Client: Which surface of the target does this minibinder cover?

Consultant: It lies across a largely nonpolar patch of a bacterial DUF2288 domain-containing protein, where helices meet strands and charged residues line the rim. Every structure and binding effect here is computed, and none is measured.

Client: The target sequence is: MHTKPENDTELRAKVNSETARLPWSELEKHFAQGNVVFVADELDLVDVAVRISHDDKASIVQWMADGKVMKVSDQQALHWQAADASLWAVVVSPFILVQQEKRVTH

The 89-residue starting binder is: PSLAELYERTRDFVLDLAEAALDEPEPVASAIFSLLEAYIEFFRRRVREAEDISDEERRRLERRVDALEETLRQKIEENRRRQAAAAAQ

Structure prediction before any mutation:
Amino acid sequence: MHTKPENDTELRAKVNSETARLPWSELEKHFAQGNVVFVADELDLVDVAVRISHDDKASIVQWMADGKVMKVSDQQALHWQAADASLWAVVVSPFILVQQEKRVTH
Amino acid sequence: PSLAELYERTRDFVLDLAEAALDEPEPVASAIFSLLEAYIEFFRRRVREAEDISDEERRRLERRVDALEETLRQKIEENRRRQAAAAAQ
């Protein structure tokens, strides 16, 4: 049985609407389960989520090789806990992708 | 989707990404394998906690997850062999 694939525009809009700003305290139990994934500041969180949703293995390997996408480490989790950090988060089951808030430049 | 369909998607993602990682250096490959181990454990929790399958179906799915985990371990060892061979050049 096939479901019709979502087009990129509809998936991107859905992912964008599901992206939320969450405190690290809301993410800690998910981190303990091993499914919180860091996304580097220079990447577009929504674009990463869309490509993972489409099983873009080449991009995933490249991002991980560059250190731009990786499972959140214990050290990073401790840092965010100590800082009482808030992060952008979006679910791409079974993962939660998180990214630090970007600074607004002027 | 049924749990059986979710297993097939999990297996495909795990094996495809593990295969893509076979020639990567240890830091990159290790990060990819760690992510895949988390994916397998997420699915195992789904099977363990499912209330809409029989005990027989649960045991069958658990055996499939165990087999997938063993296959991932074999990919991890294959990566180690390839990296050792590259280092010996």

How do they meet?

Consultant: The binder's first helix rests against target Lys57 and Ile60. Its second runs past target Val61 and Met64 toward Pro94 and Phe95. Each round is compared with the reference, the best design so far.

Client: What does Asp16→Trp/Arg45→Asn do?

Consultant: Predicted binding is weaker. On the first helix, Asp16 touches target Lys57 but sits near the like-charged Asp55; on the second, Arg45 meets target Gln33. The variant has no reliable placement, and neither swap can be blamed alone.

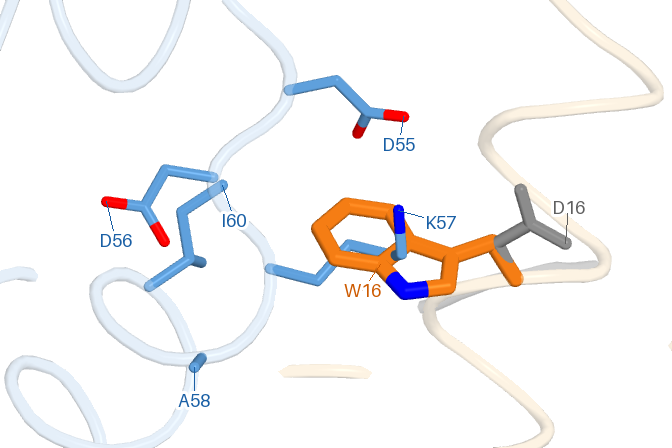
Asp16→Trp overlaid on the earlier pose near target Asp55, Lys57 and Ile60, with the old side chain gray, the new one orange and target residues blue. Dashes in these pictures mark polar contacts in a single prediction; the discussion ignores those that don't recur across predictions.

Client: And Ala38→Gln?

Consultant: It ranks worse. Ala38, on the second helix, lies against target Gly34. Glutamine may be too long for that spot, though its own contacts are uncertain.

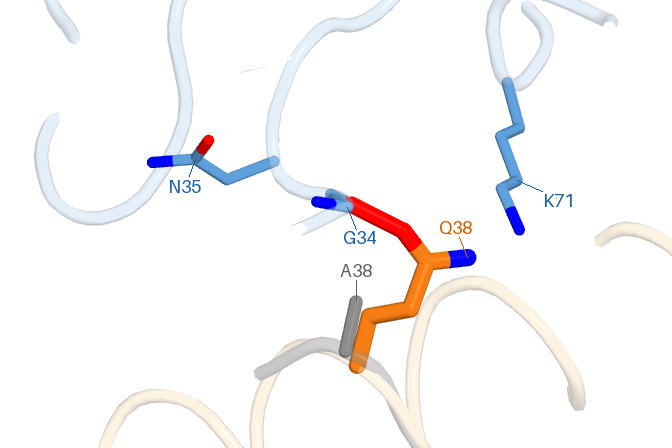
Ala38→Gln beside target Gly34, Asn35 and Lys71.

Client: How does Phe13→His fare?

Consultant: The predicted effect is negative. Phe13, on the first helix, leans on target Ile60. There is no dependable pose for histidine, but its more polar ring plausibly suits that hydrocarbon neighbour less.

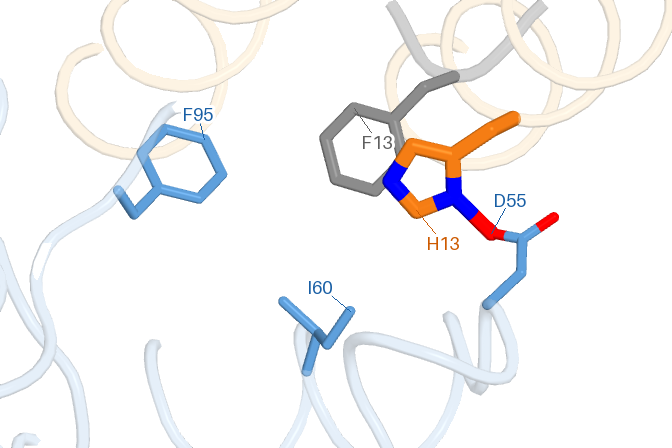
Phe13→His with target Asp55, Ile60 and Phe95.

Client: What about Arg45→Glu?

Consultant: It is predicted to impair binding. The swap shortens the side chain that meets target Gln33 and reverses its charge. Without a trustworthy structure, it is unclear which matters.

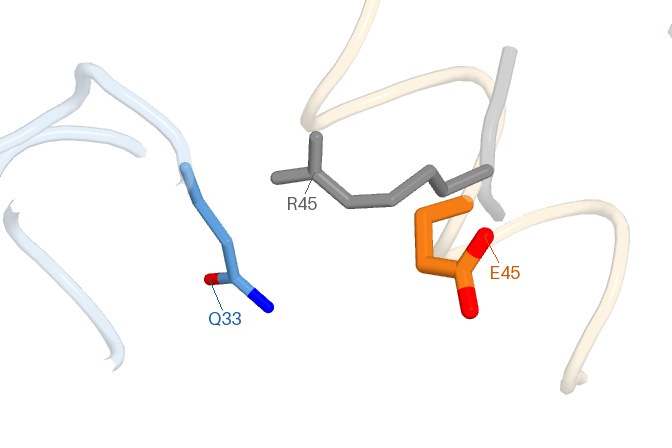
Arg45→Glu next to target Gln33.

Client: What happens with Ala31→Arg?

Consultant: The design is less likely to bind, by the model. Ala31, on the second helix, only grazes target Met64. A long, charged arginine may be hard to accommodate there, although where it settles is unresolved.

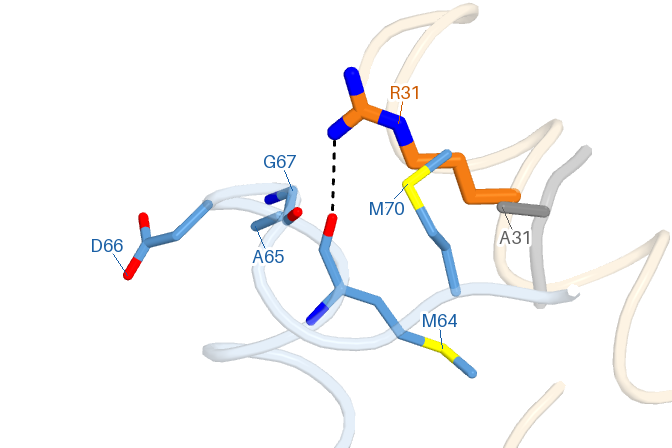
Ala31→Arg near target Met64, Ala65 and Met70.

Client: And Ala20→Val/Ala31→Ile?

Consultant: The pair ranks worse. The two alanines just brush target Val61 and Met64, respectively. Branched nonpolar side chains could in principle fill those gaps, but no convincing complex emerges, and their effects cannot be separated.

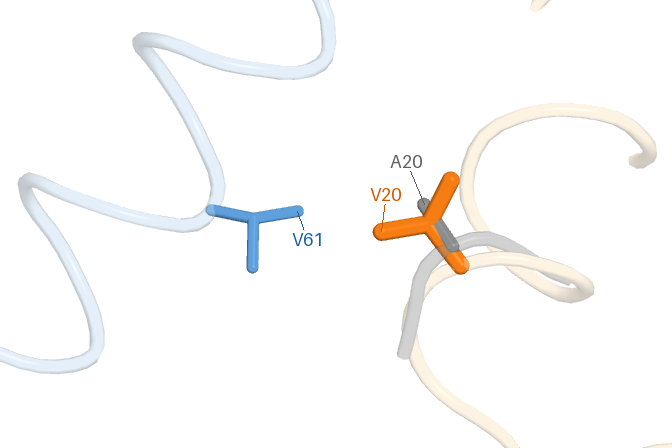
Ala20→Val beside target Val61.

Client: What does Leu17→Lys do?

Consultant: It weakens predicted binding. Leu17, on the first helix, nestles against target Lys57 and Ile60. The new arrangement is uncertain, but lysine would presumably bring a positive charge next to another while giving up nonpolar packing.

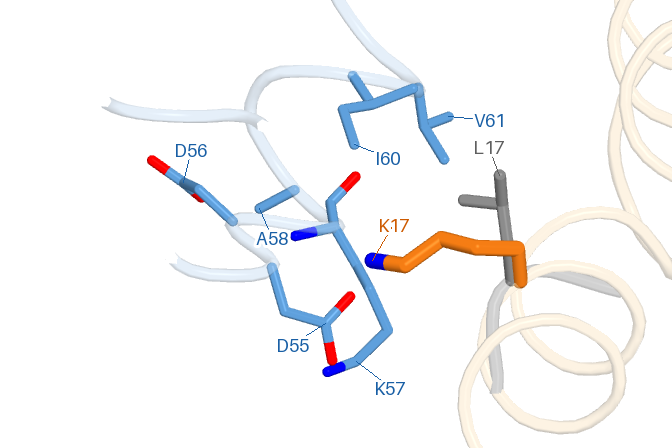
Leu17→Lys overlaid on the earlier pose, near target Lys57, Ile60 and Val61.

Client: How about Leu35→Ile?

Consultant: That ranks worse. Leu35, on the second helix, sits against target Met64 and Phe95. Isoleucine is equally large but branches nearer the backbone, so shape may matter here; the model cannot place it with confidence.

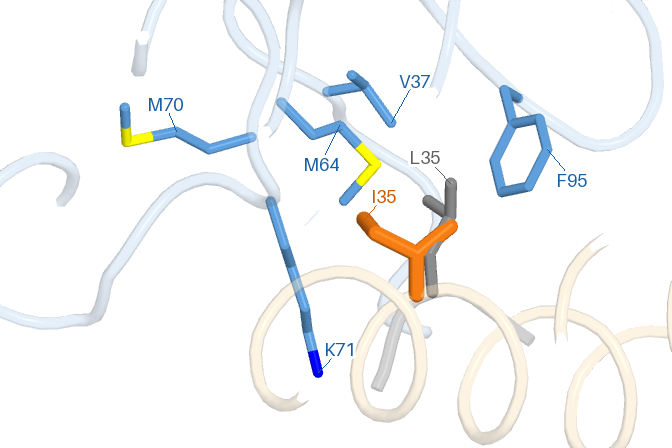
Leu35→Ile among target Val37, Met64, Lys71 and Phe95.

Client: And Val28→Glu/Tyr39→Met?

Consultant: The predicted effect is negative, so the starting design remains the reference. On the second helix, Val28 touches target Ala65, and Tyr39 covers target Pro94 and Phe95. Either a charge at a nonpolar contact or the lost ring could be responsible, with no reliable pose to consult.

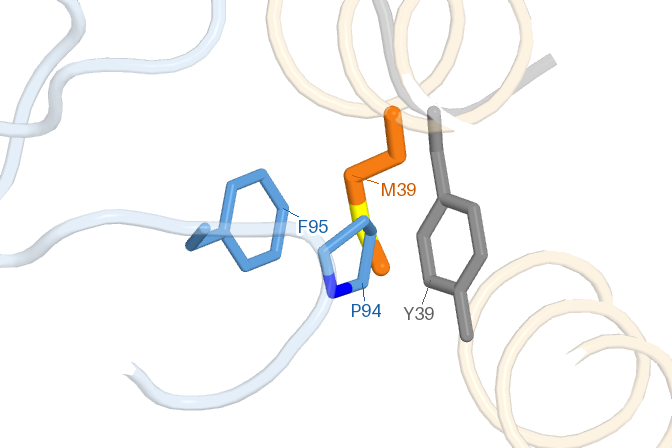
Tyr39→Met against target Pro94 and Phe95.

Client: What comes of Ala31→Gln?

Consultant: Predicted binding is far stronger, and this becomes the reference. Where alanine hardly reached target Met64, glutamine hydrogen-bonds to the backbone of target Lys71. Binder Phe13 also gains contact with target Phe95, and binder Val28 with target Met64. A neutral amide of the right reach probably helps fix the helix in place, which arginine, longer and charged, apparently cannot do.

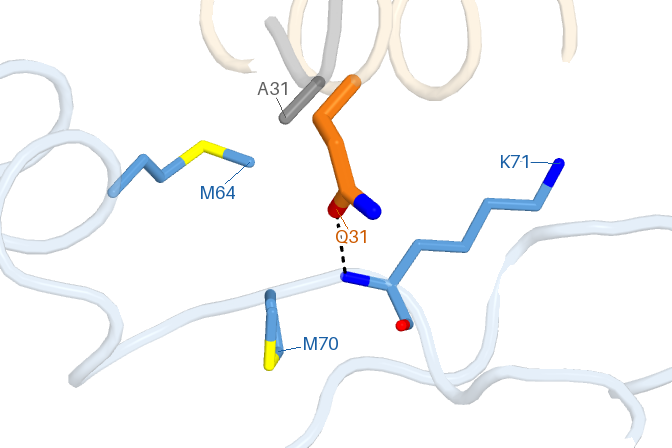
Ala31→Gln with target Met64, Met70 and Lys71.

Client: What about Leu35→Trp/Tyr39→Lys?

Consultant: The design ranks better, and both swaps join Gln31 in the reference. Leu35 touched target Val37, Met64, Lys71 and Phe95; the broader tryptophan gives up Lys71 and reaches Ile52. Binder Lys39 loses tyrosine's contact with target Pro94, keeps Phe95 and forms a salt bridge with Asp55.

Elsewhere, binder Asp16 gains a salt bridge with target Lys57, Phe13 trades target Phe95 for Lys57, Leu17 trades target Ile60 for Val61, and the binder's loop residue Glu24 leaves Val61. Fuller packing and charge pairing may both contribute, but this round cannot divide the credit.

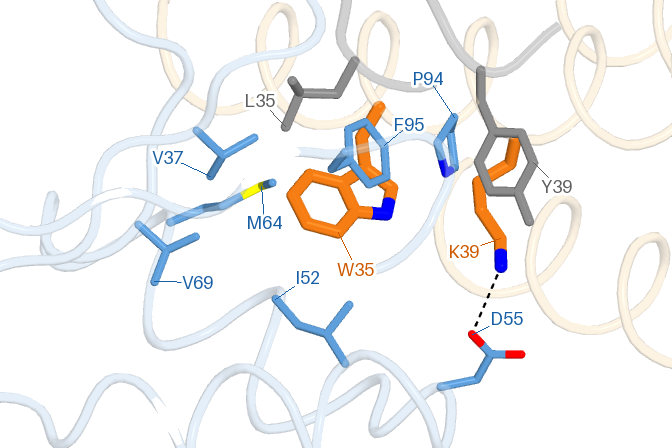
Leu35→Trp/Tyr39→Lys among target Val37, Ile52, Asp55, Met64 and Phe95.

Client: How does Phe13→Gln fare?

Consultant: It ranks far worse. Phenylalanine spans target Asp55, Lys57 and Ile60, whereas glutamine keeps only Asp55. Binder Asp16 also loses its packing and salt bridge with target Lys57. Taken with histidine, this suggests that position 13 needs a nonpolar side chain, perhaps to support the neighbouring charge pair.

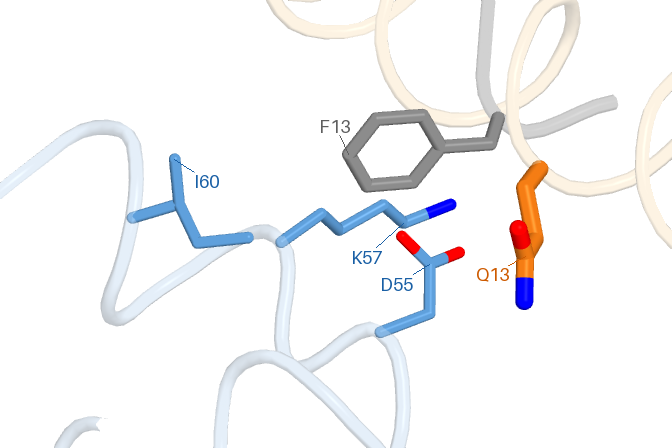
Phe13→Gln near target Asp55, Lys57 and Ile60.

Client: And Trp35→Met?

Consultant: Predicted binding is much weaker. Methionine retains target Met64 and Phe95 but misses Val37 and Ile52, and the salt bridge from binder Lys39 to target Asp55 disappears. This single swap shows that tryptophan matters in the reference, probably because its rigid rings fill space that a slender chain cannot.

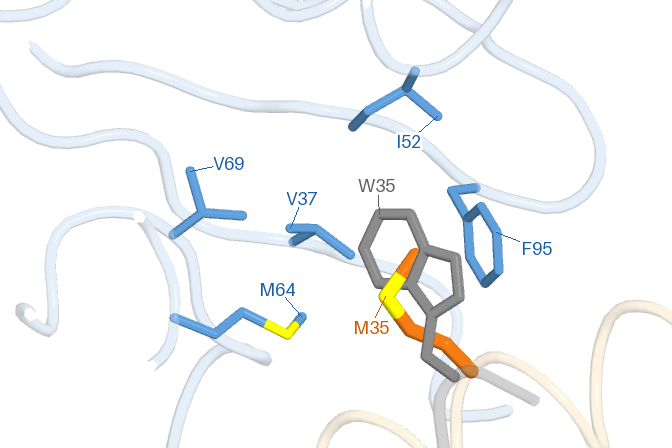
Trp35→Met among target Val37, Ile52, Met64 and Phe95.

Client: What does Phe13→Leu do?

Consultant: It is predicted to improve binding and is carried into the reference. Leucine keeps target Asp55 and Lys57 while letting go of Ile60, so neither that contact nor an aromatic ring seems essential. Unlike histidine and glutamine, it is wholly nonpolar. The contacts do not explain its advantage over phenylalanine.

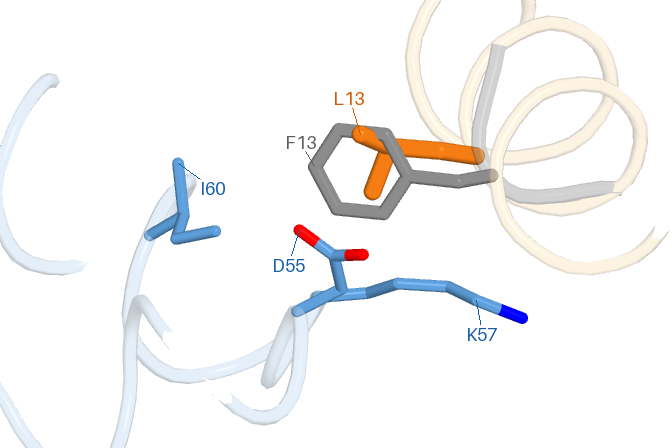
Phe13→Leu beside target Asp55, Lys57 and Ile60.

Client: What happens with Leu17→Phe/Val28→Met?

Consultant: By the model, the design is far less likely to bind. Phe17 keeps target Val61 and exchanges Lys57 for Ile60 and Met64. Met28 adds target Val61 to Met64 and Ala65, while binder Ser34 stops packing against target Lys71. The larger side chains may crowd the same stretch of target helix, though either could be responsible alone. Touching more residues need not mean fitting better.

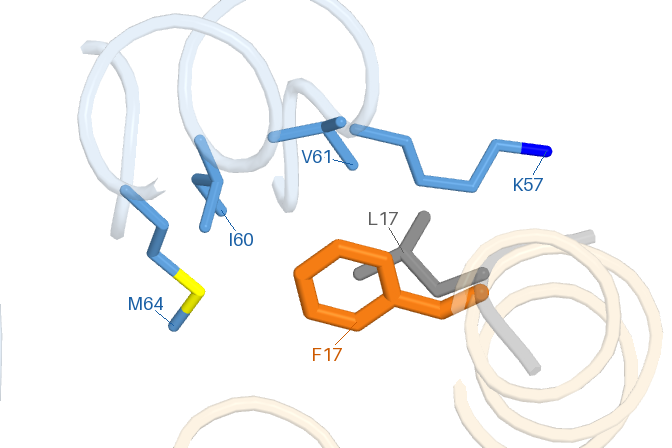
Leu17→Phe with target Lys57, Ile60, Val61 and Met64.

Client: How about Ala20→Ile?

Consultant: Predicted binding is about the same, and the reference keeps alanine. From the first helix, isoleucine settles on target Val61, which alanine only skimmed, but binder Leu17 loses that same partner. One contact seems simply to replace another.

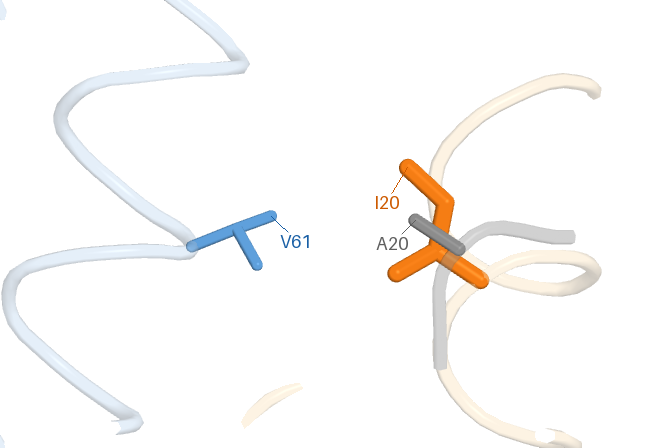
Ala20→Ile next to target Val61.

Client: And Ile32→Trp?

Consultant: The predicted effect is strongly negative. Tryptophan meets target Val61 and Met64, as isoleucine does, and binder Gln31 gains packing against target Lys71. However, binder Val28, one turn away on the second helix, loses target Met64 and Ala65. The bulky rings probably prop that part of the helix away from the surface.

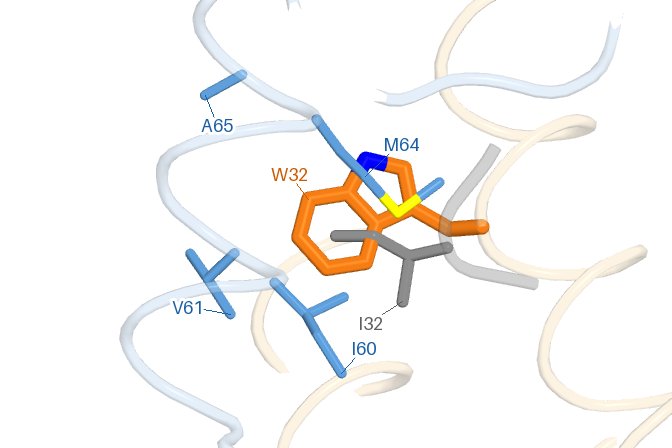
Ile32→Trp near target Ile60, Val61, Met64 and Ala65.

Client: Which design ranks best overall?

Consultant: The one carrying Phe13→Leu/Ala31→Gln/Leu35→Trp/Tyr39→Lys. It ranks far better than the start, and its interface is predicted with confidence.

Its sequence is: PSLAELYERTRDLVLDLAEAALDEPEPVASQIFSWLEAKIEFFRRRVREAEDISDEERRRLERRVDALEETLRQKIEENRRRQAAAAAQ

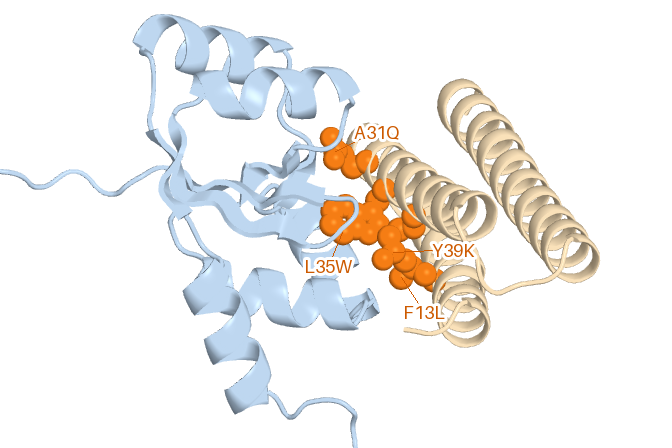
The whole final complex, with the target pale blue, the binder pale orange and side chains that differ from the start as orange spheres.

Client: So what does this target want from a binder?

Consultant: The predictions favor a large aromatic at binder position 35, where tryptophan in the best design touches target Val37, Ile52, Ile60, Met64 and Phe95. They also favor glutamine at 31, bonding to the backbone of target Lys71. Around these, they prefer moderately sized nonpolar side chains: binder Leu13 and Leu17 by target Lys57, and binder Val28 and Ile32 by target Met64.

At the rim, the favored design pairs opposite charges, binder Arg9 and Lys39 with target Asp55 and binder Asp16 with target Lys57, though no single swap isolates these. Binder Ser34 hydrogen-bonds to target Lys71, and binder Phe42 covers target Ser93 and Pro94; neither is varied.

The predictions argue against polar residues at binder position 13, lysine at 17, arginine at 31, tryptophan at 32, isoleucine or methionine at 35, and enlarging 17 and 28 together. In the starting design, they also disfavor glutamine at 38 and glutamate at 45. Extra bulk appears useful where it reaches toward target Ile52, but brings no predicted gain over target Val61.